The target is tRNA 2-thiouridine synthesizing protein B from Marinobacter.

Target sequence: MASIHTLHILNKSPDHPRFQRCLTALGPEDALMLIENGVLATTTAGRLATVSGQIYALSPDLEARGLQVDDSTFVPVDYEGMVRLTTEAGQVISW

Starting nanobody, numbered sequentially along the chain: QVQLQESGGGLVQAGGSLRLSCAVSGITVSDASGYWYRQAPGKQRELVAIIYSDGYETYADSAKGRFTISRDNTKNTVYLQMDNLKPEDTAVYYCNAEDHDDEYWGQGTQVTVSS

Folding the sequences together gives this model.
Amino acid sequence: MASIHTLHILNKSPDHPRFQRCLTALGPEDALMLIENGVLATTTAGRLATVSGQIYALSPDLEARGLQVDDSTFVPVDYEGMVRLTTEAGQVISW
Amino acid sequence: QVQLQESGGGLVQAGGSLRLSCAVSGITVSDASGYWYRQAPGKQRELVAIIYSDGYETYADSAKGRFTISRDNTKNTVYLQMDNLKPEDTAVYYCNAEDHDDEYWGQGTQVTVSS
């Protein structure tokens, strides 16, 4: 049994229309993975307030923007961790 | 076709102020997110501030309370007001804009803060 029903991979900043569409599509057993400009949402955590599942952020993309995250709110992962999450998920949706 | 042109950098003493400008052509700045990044020699580029299309602003910890991002939609320009400058603020400052799936960068403007 997959530990994550759907892993949603979001590479859009909070201003992009697909950002909110992604958040609306999240179910209770889903997880959110922020990559590329999606990691900018870590500076505006209020825009993620409706997300009840785990939120991951890709460490290389955080580092490329000089960002640090609170481990209790966002879980930073490297590329290996991202691959592992995609294999643990029942399905993966890219936004 | 889309161009971002930074200006307003220079040499300033610690405690001083500078206002950076990013003149944008080819896209409408009110429809896009505006960003300021900076990069000191030998360091990775780091976010300084964001202004979203709805006007909401957010800042890196190093900039909070000292820097203010803003925009003037009639001039299609994004600004960064930098107050109480410190030597560690010395860097090349880049403006960046994101419009849908496209991202645009300026050439950068040097800010040097002497002690």

All structures and binding effects here are computed estimates, and none has been tested in an experiment.

## Positions 53 and 54

Is S53D with D54E an upgrade over the starting design? No, it's a predicted downgrade. In the binder's CDR2, S53 hydrogen-bonds to the target's D15, and D54 forms a salt bridge with the target's R47. The mutant sits differently and loses both links, with D53 bonding to the target's H16 and E54 resting on its P17. An acid at 53 may be repelled by D15.

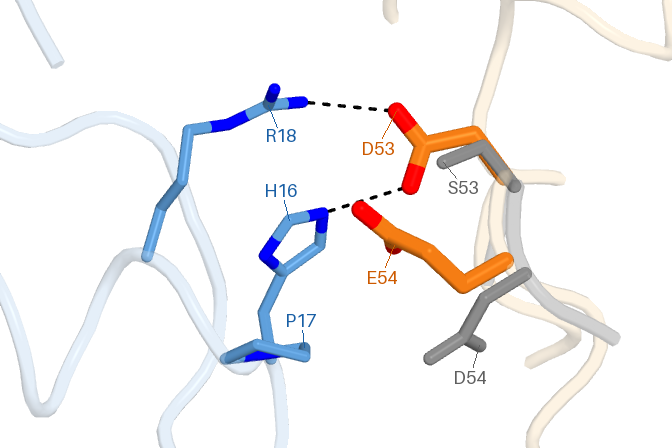
S53D and D54E near the target's H16, P17 and R18, with old side chains gray, new ones orange and target residues blue. Each close-up shows one of several predicted models, with close polar atoms joined by dashes; some don't hold up in repeat predictions, and the text doesn't count them.

## CDR1, Y52 and H100

Is the mutant with A32V, S33G, Y52W and H100E a poorer binder than the running best? Yes, it is predicted to be much poorer. G33 gives up serine's hydrogen bond to the target's D15, which position 32 only grazes either way. W52 covers the same target patch as tyrosine (P14, D15, T44 and R47) but drops the bond to T44. The binder's L47, I50 and Y56 also lose packing, which new hydrogen bonds from E100 and Y35 apparently cannot offset.

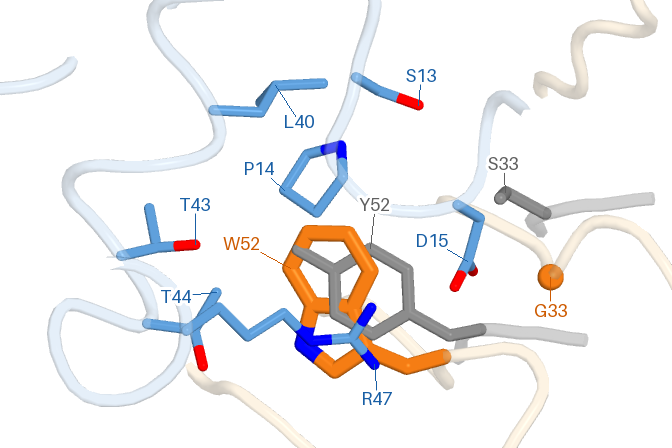
Y52W and S33G with the target's P14, D15, T44 and R47.

## Two tyrosines, two aspartates

Would Y35G, D54N, Y56F and D101N together be a gain or a loss? A large predicted loss, with no reliable binding arrangement. Glycine removes the ring that lay against the target's L40, and asparagine removes the charge paired with its R47. The other substitutions alter residues that touched the target's T44 and H16, so the blame cannot be assigned to one.

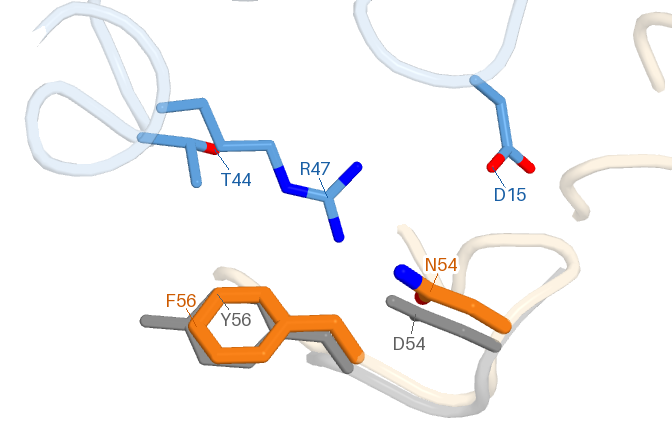
Y56F and D54N overlaid on the earlier pose, beside the target's D15, T44 and R47.

## Positions 58 and 100

True or false: with T58Y and H100E, the nanobody no longer binds as well as the running best. False; it is predicted to bind better. Y58 in CDR2 trades threonine's hydrogen bond to the target's T43 backbone for packing against that residue. In CDR3, E100 makes a backbone hydrogen bond to the target's H16, which histidine only brushed.

Nearby, the binder's I50 shifts from L40 to T43 on the target, Y35 bonds to S13, and Y52 exchanges its bond to T44 for one to the L40 backbone. Either substitution could drive the gain, and both carry forward in the new running best.

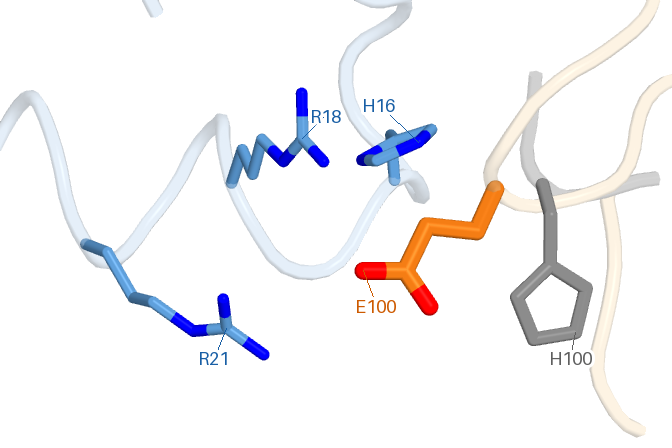
H100E beside the target's H16, R18 and R21.

## Along CDR2

Does combining Y52W, Y56T and E57T upgrade the running best? No, the prediction is a downgrade. W52 loses tyrosine's hydrogen bonds to the target's L40 and T43, along with its packing on R47. T56 no longer reaches the target's T44, and position 57 makes no lasting contact either way. Both mutants with W52 have now lost ground, hinting that the larger ring fits poorly.

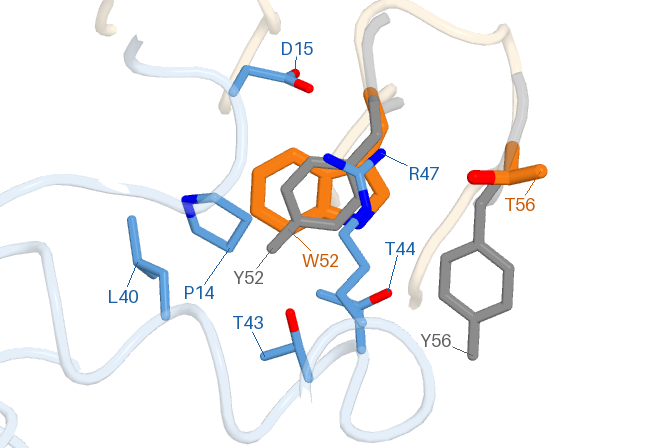
Y52W and Y56T near the target's P14, D15, T44 and R47.

## Positions 54 and 103

Is the D54E and E103W mutant a poorer binder than the running best? Yes, far poorer in the model. E54 keeps the salt bridge to the target's R47, but the longer side chain brings its negative charge close to the target's D15. In CDR3, W103 replaces a hydrogen bond to the target's N37 with simple packing. Repulsion and the lost polar contact could both contribute.

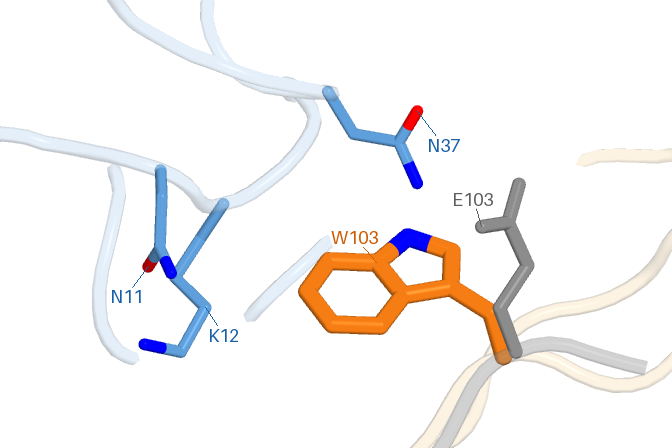
E103W beside the target's N11, K12 and N37.

## Three smaller side chains

Would S33G, Y56T and D102G add up to a gain or a loss? A predicted loss. S33 makes both side-chain and backbone hydrogen bonds to the target's D15, whereas G33 here hardly meets it. T56 again gives up the target's T44. Position 102 has no stable contact before or after, but nearby E100 loses its bond to the target's H16, perhaps because glycine loosens CDR3.

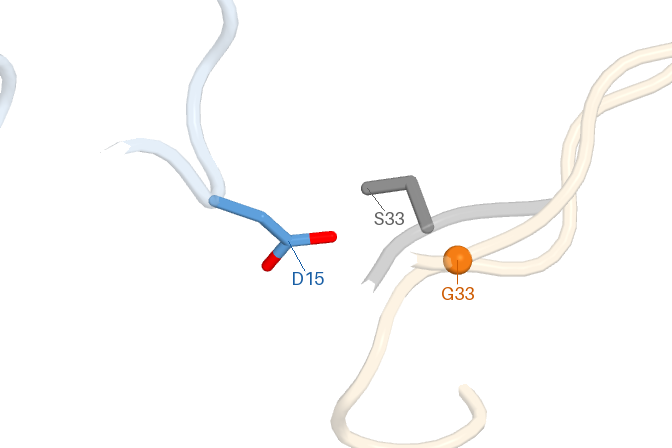
S33G next to the target's D15.

## Positions 52 and 98

True or false: Y52E with E98T leaves the nanobody binding less well than the running best. True; predicted binding falls sharply, and no dependable pose emerges. Glutamate replaces a ring that touches several target residues and would put an acid near the target's D15. In CDR3, threonine is probably too short to reproduce E98's hydrogen bonds to the target's S13 and N37.

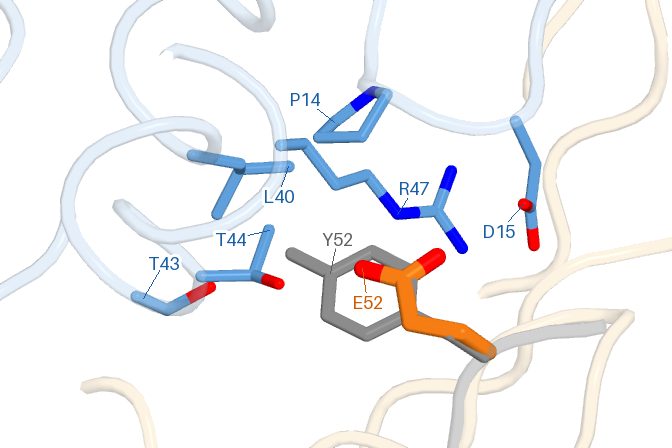
Y52E overlaid on the earlier pose, among the target's P14, D15, T44 and R47.

## Across all three loops

Are S33I, Y56H, Y58H and E98K an upgrade over the running best? No, they are a steep predicted downgrade, leaving the binder's placement uncertain. Isoleucine cannot make serine's side-chain bond to the target's D15, and the histidines replace tyrosines lying against its T44 and T43. Lysine reverses the charge at 98 and cannot accept hydrogen bonds as glutamate does. Any of these could matter.

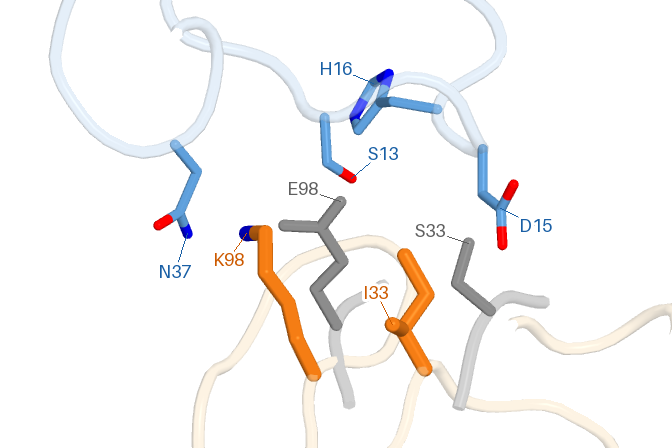
E98K and S33I with the target's S13, D15, H16 and N37.

## The rings at 52 and 56

Does the Y52P and Y56H mutant bind more poorly than the running best? Yes, it is expected to bind much more poorly. Of tyrosine's many target contacts, P52 keeps only D15, while H56 leaves T44 and just skims D15. The binder shifts: its Y35 and Y37 find new contacts, but S33, L47 and I50 lose their links to the target's D15, R65 and T43. The ring at 52 probably helps seat the whole binder.

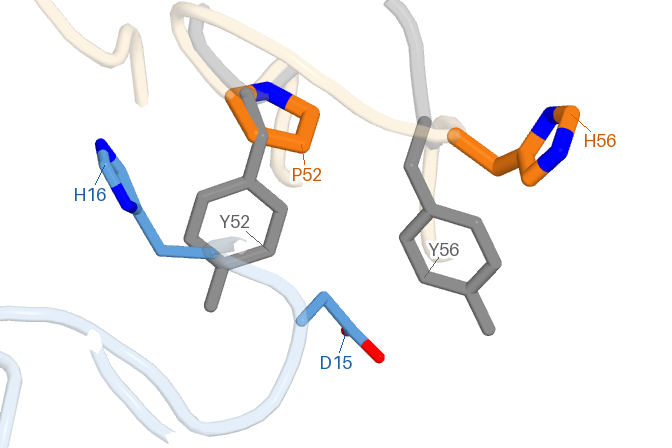
Y52P and Y56H near the target's D15 and H16, with the old binder overlaid on the new pose.

## Positions 52, 56 and 101

Would Y52F, Y56S and D101Y be a gain or a loss for binding? A predicted gain. F52 still packs against the target's P14, T44 and R47, although it has no hydroxyl for hydrogen bonding. S56 leaves the target's T44 and only brushes R47, and position 101 has no persistent contact before or after.

The contacts don't explain the improvement, but they suggest that the six-membered ring at 52 matters more than its hydroxyl. All three substitutions join the running best.

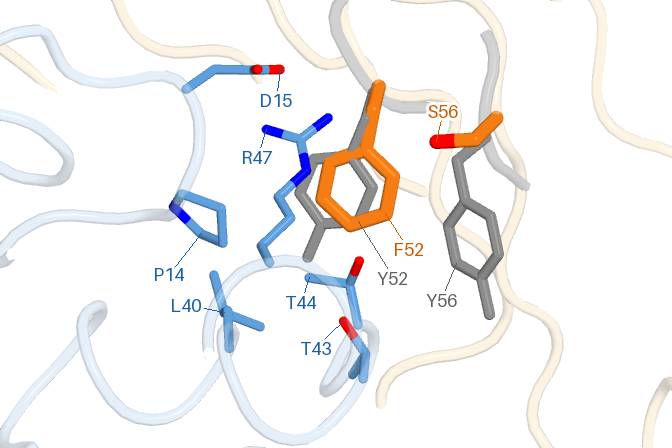
Y52F and Y56S beside the target's P14, D15, T44 and R47.

## A stretch of CDR1

True or false: D31N, A32V, S33G and G34M weaken binding relative to the running best. False; predicted binding improves. G33 holds the target's D15 through a backbone hydrogen bond, which needs no side chain. Position 32 still only grazes D15, and 31 and 34 make no sustained contact. Elsewhere, the binder's S53 gains packing on D15 and E98 gains contacts with the target's S13 backbone and H16, while Y35 loses its bond to S13.

S33G appeared in two losing mutants, so its value may depend on the surrounding loop. All four substitutions carry forward.

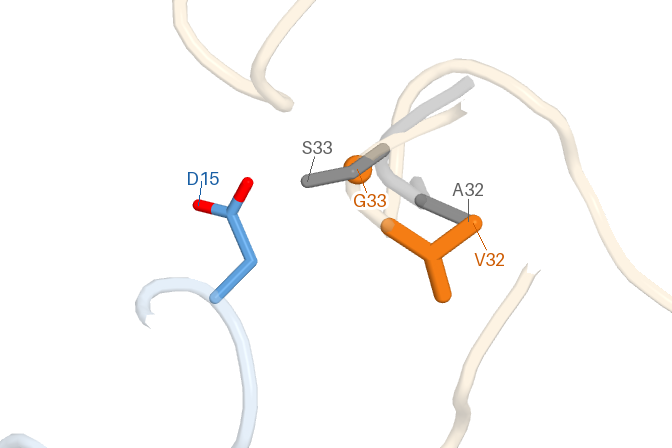
S33G and A32V next to the target's D15.

## Positions 33 and 100

Is G33P with E100L an upgrade over the running best? No, it's a major predicted downgrade, with no convincing pose. Proline lacks the backbone NH that glycine can offer the target's D15, and it restricts the loop's shape. Leucine puts a hydrophobic group where E100 meets the target's H16 and P17. The two effects cannot be separated here.

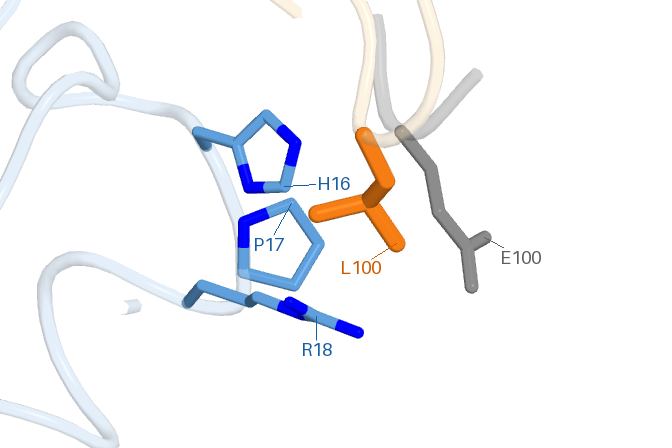
E100L overlaid on the earlier pose, beside the target's H16, P17 and R18.

## Positions 32, 35, 54 and 98

Is the mutant with V32R, Y35M, D54E and E98D a poorer binder than the running best? Yes, by a wide predicted margin. M35 scarcely reaches the target's L40, where tyrosine packed. The shorter D98 keeps one bond to the target's S13 but loses the S13 backbone and H16, suggesting that reach matters as well as charge. R32 gains nothing at the target's D15, and E54 retains the salt bridge.

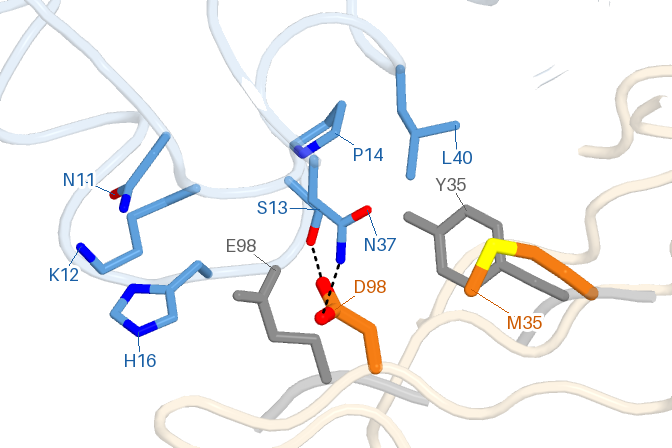
E98D and Y35M with the target's S13, H16, N37 and L40.

## Positions 33 and 53

Would G33R and S53M be a gain or a loss? A heavy predicted loss, and the model finds no trustworthy pose. Both original residues are small and hydrogen-bond to the target's D15. Arginine might seem a natural partner for that acid, but two long side chains probably crowd the site, and methionine also removes serine's hydroxyl.

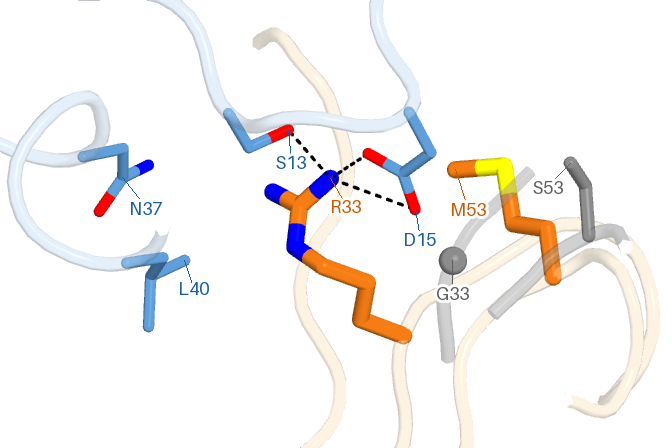
G33R and S53M near the target's S13, D15, N37 and L40.

## Four starting residues

True or false: with N31D, F52Y, Y58T and E100H, the nanobody binds less well than the running best. True; it is predicted to bind far less well, with no settled pose. These reversions remove the ring lying against the target's T43 and the glutamate at its H16 and P17. All four residues were compatible with a pose in the starting design, so their effects appear to depend on the rest of the sequence.

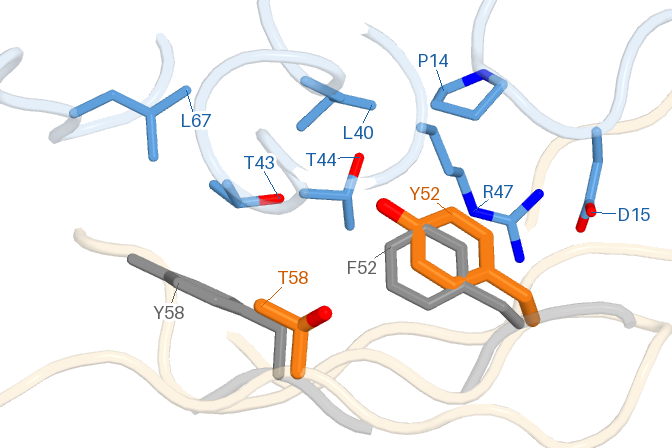
F52Y and Y58T among the target's P14, L40, T43, T44 and R47.

## Positions 35, 54 and 100

Do Y35F, D54E and E100T upgrade the running best? No, the model makes this a downgrade. F35 still packs against the target's L40, and E54 still pairs with its R47. T100 keeps the backbone bond to the target's H16 but loses P17, while the binder's E98 gains a bond to N37. These small changes explain little, though every mutant containing D54E has fallen behind.

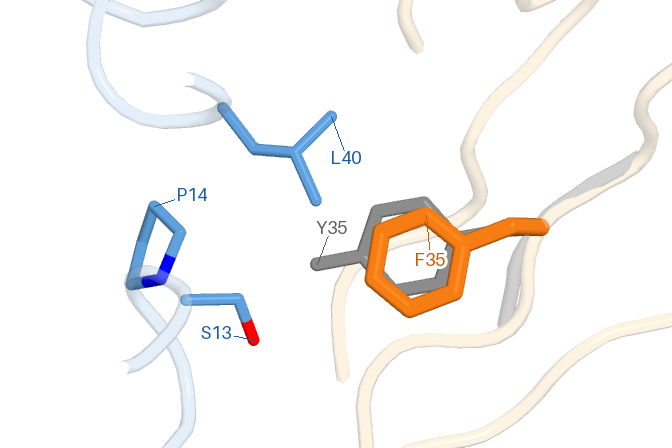
Y35F beside the target's S13, P14 and L40.

## Polar residues in CDR2 and CDR3

Is the mutant with S53A, Y58N, E98Q and D99S a poorer binder than the running best? Yes, it is predicted to be much poorer, and its placement is unreliable. Alanine removes the hydroxyl that bonds to the target's D15, and asparagine removes the ring on its T43. Glutamine neutralizes the acid at the target's S13 and H16. D99 had little contact, so the other three are likelier causes.

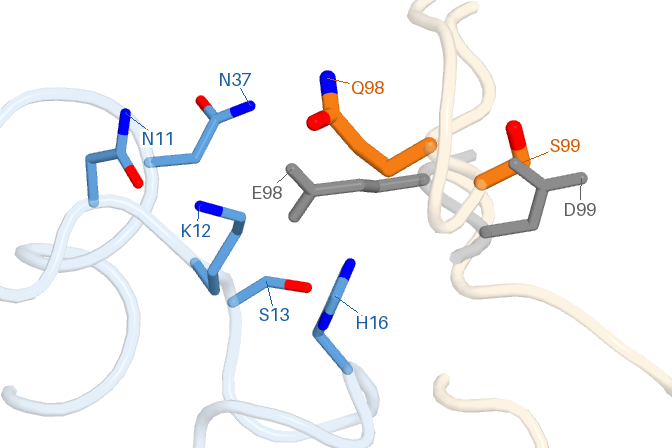
E98Q and D99S near the target's N11, K12, S13, H16 and N37.

## What this target wants

The best design overall carries D31N, A32V, S33G, G34M, Y52F, Y56S, Y58Y's neighbor E57 unchanged, T58Y, H100E and D101Y. It is predicted to bind far better than the starting design, with a confidently modeled interface.

Final sequence: QVQLQESGGGLVQAGGSLRLSCAVSGITVSNVGMYWYRQAPGKQRELVAIIFSDGSEYYADSAKGRFTISRDNTKNTVYLQMDNLKPEDTAVYYCNAEDEYDEYWGQGTQVTVSS

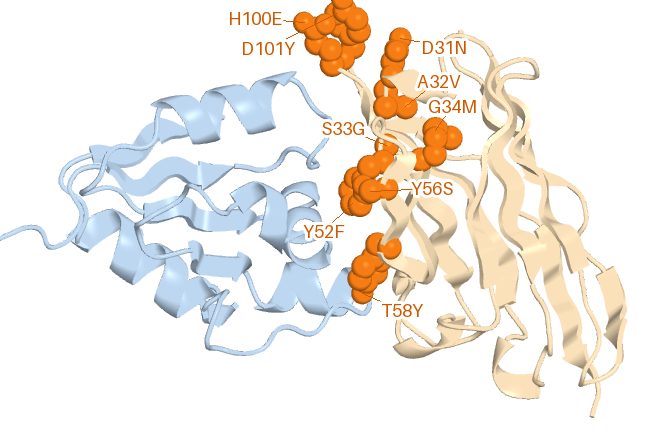
The final complex, with the target pale blue, the binder pale orange and side chains that differ from the start as orange spheres.

The predictions favor small binder residues that hydrogen-bond to the target's D15: serine at 53 and, in the final CDR1, glycine at 33. They favor aromatic rings alongside, with F52 on the target's P14, D15, T44 and R47, Y58 on its T43, and Y35 on its L40. In the binder's framework, Y37 and L47 hold the target's R65, and L47 also packs against L67.

Acids of the right length complete the modeled interface. The binder's D54 pairs with the target's R47, E98 reaches S13 and H16, E100 meets H16 and P17, and E103 bonds to N37.

Since substitutions always came in groups, the cautions are inferences. The predictions disfavor bulk or proline at 33, added negative charge near the target's D15, tryptophan or a nonaromatic residue at 52, and replacing D54 or E98, even with the other acid.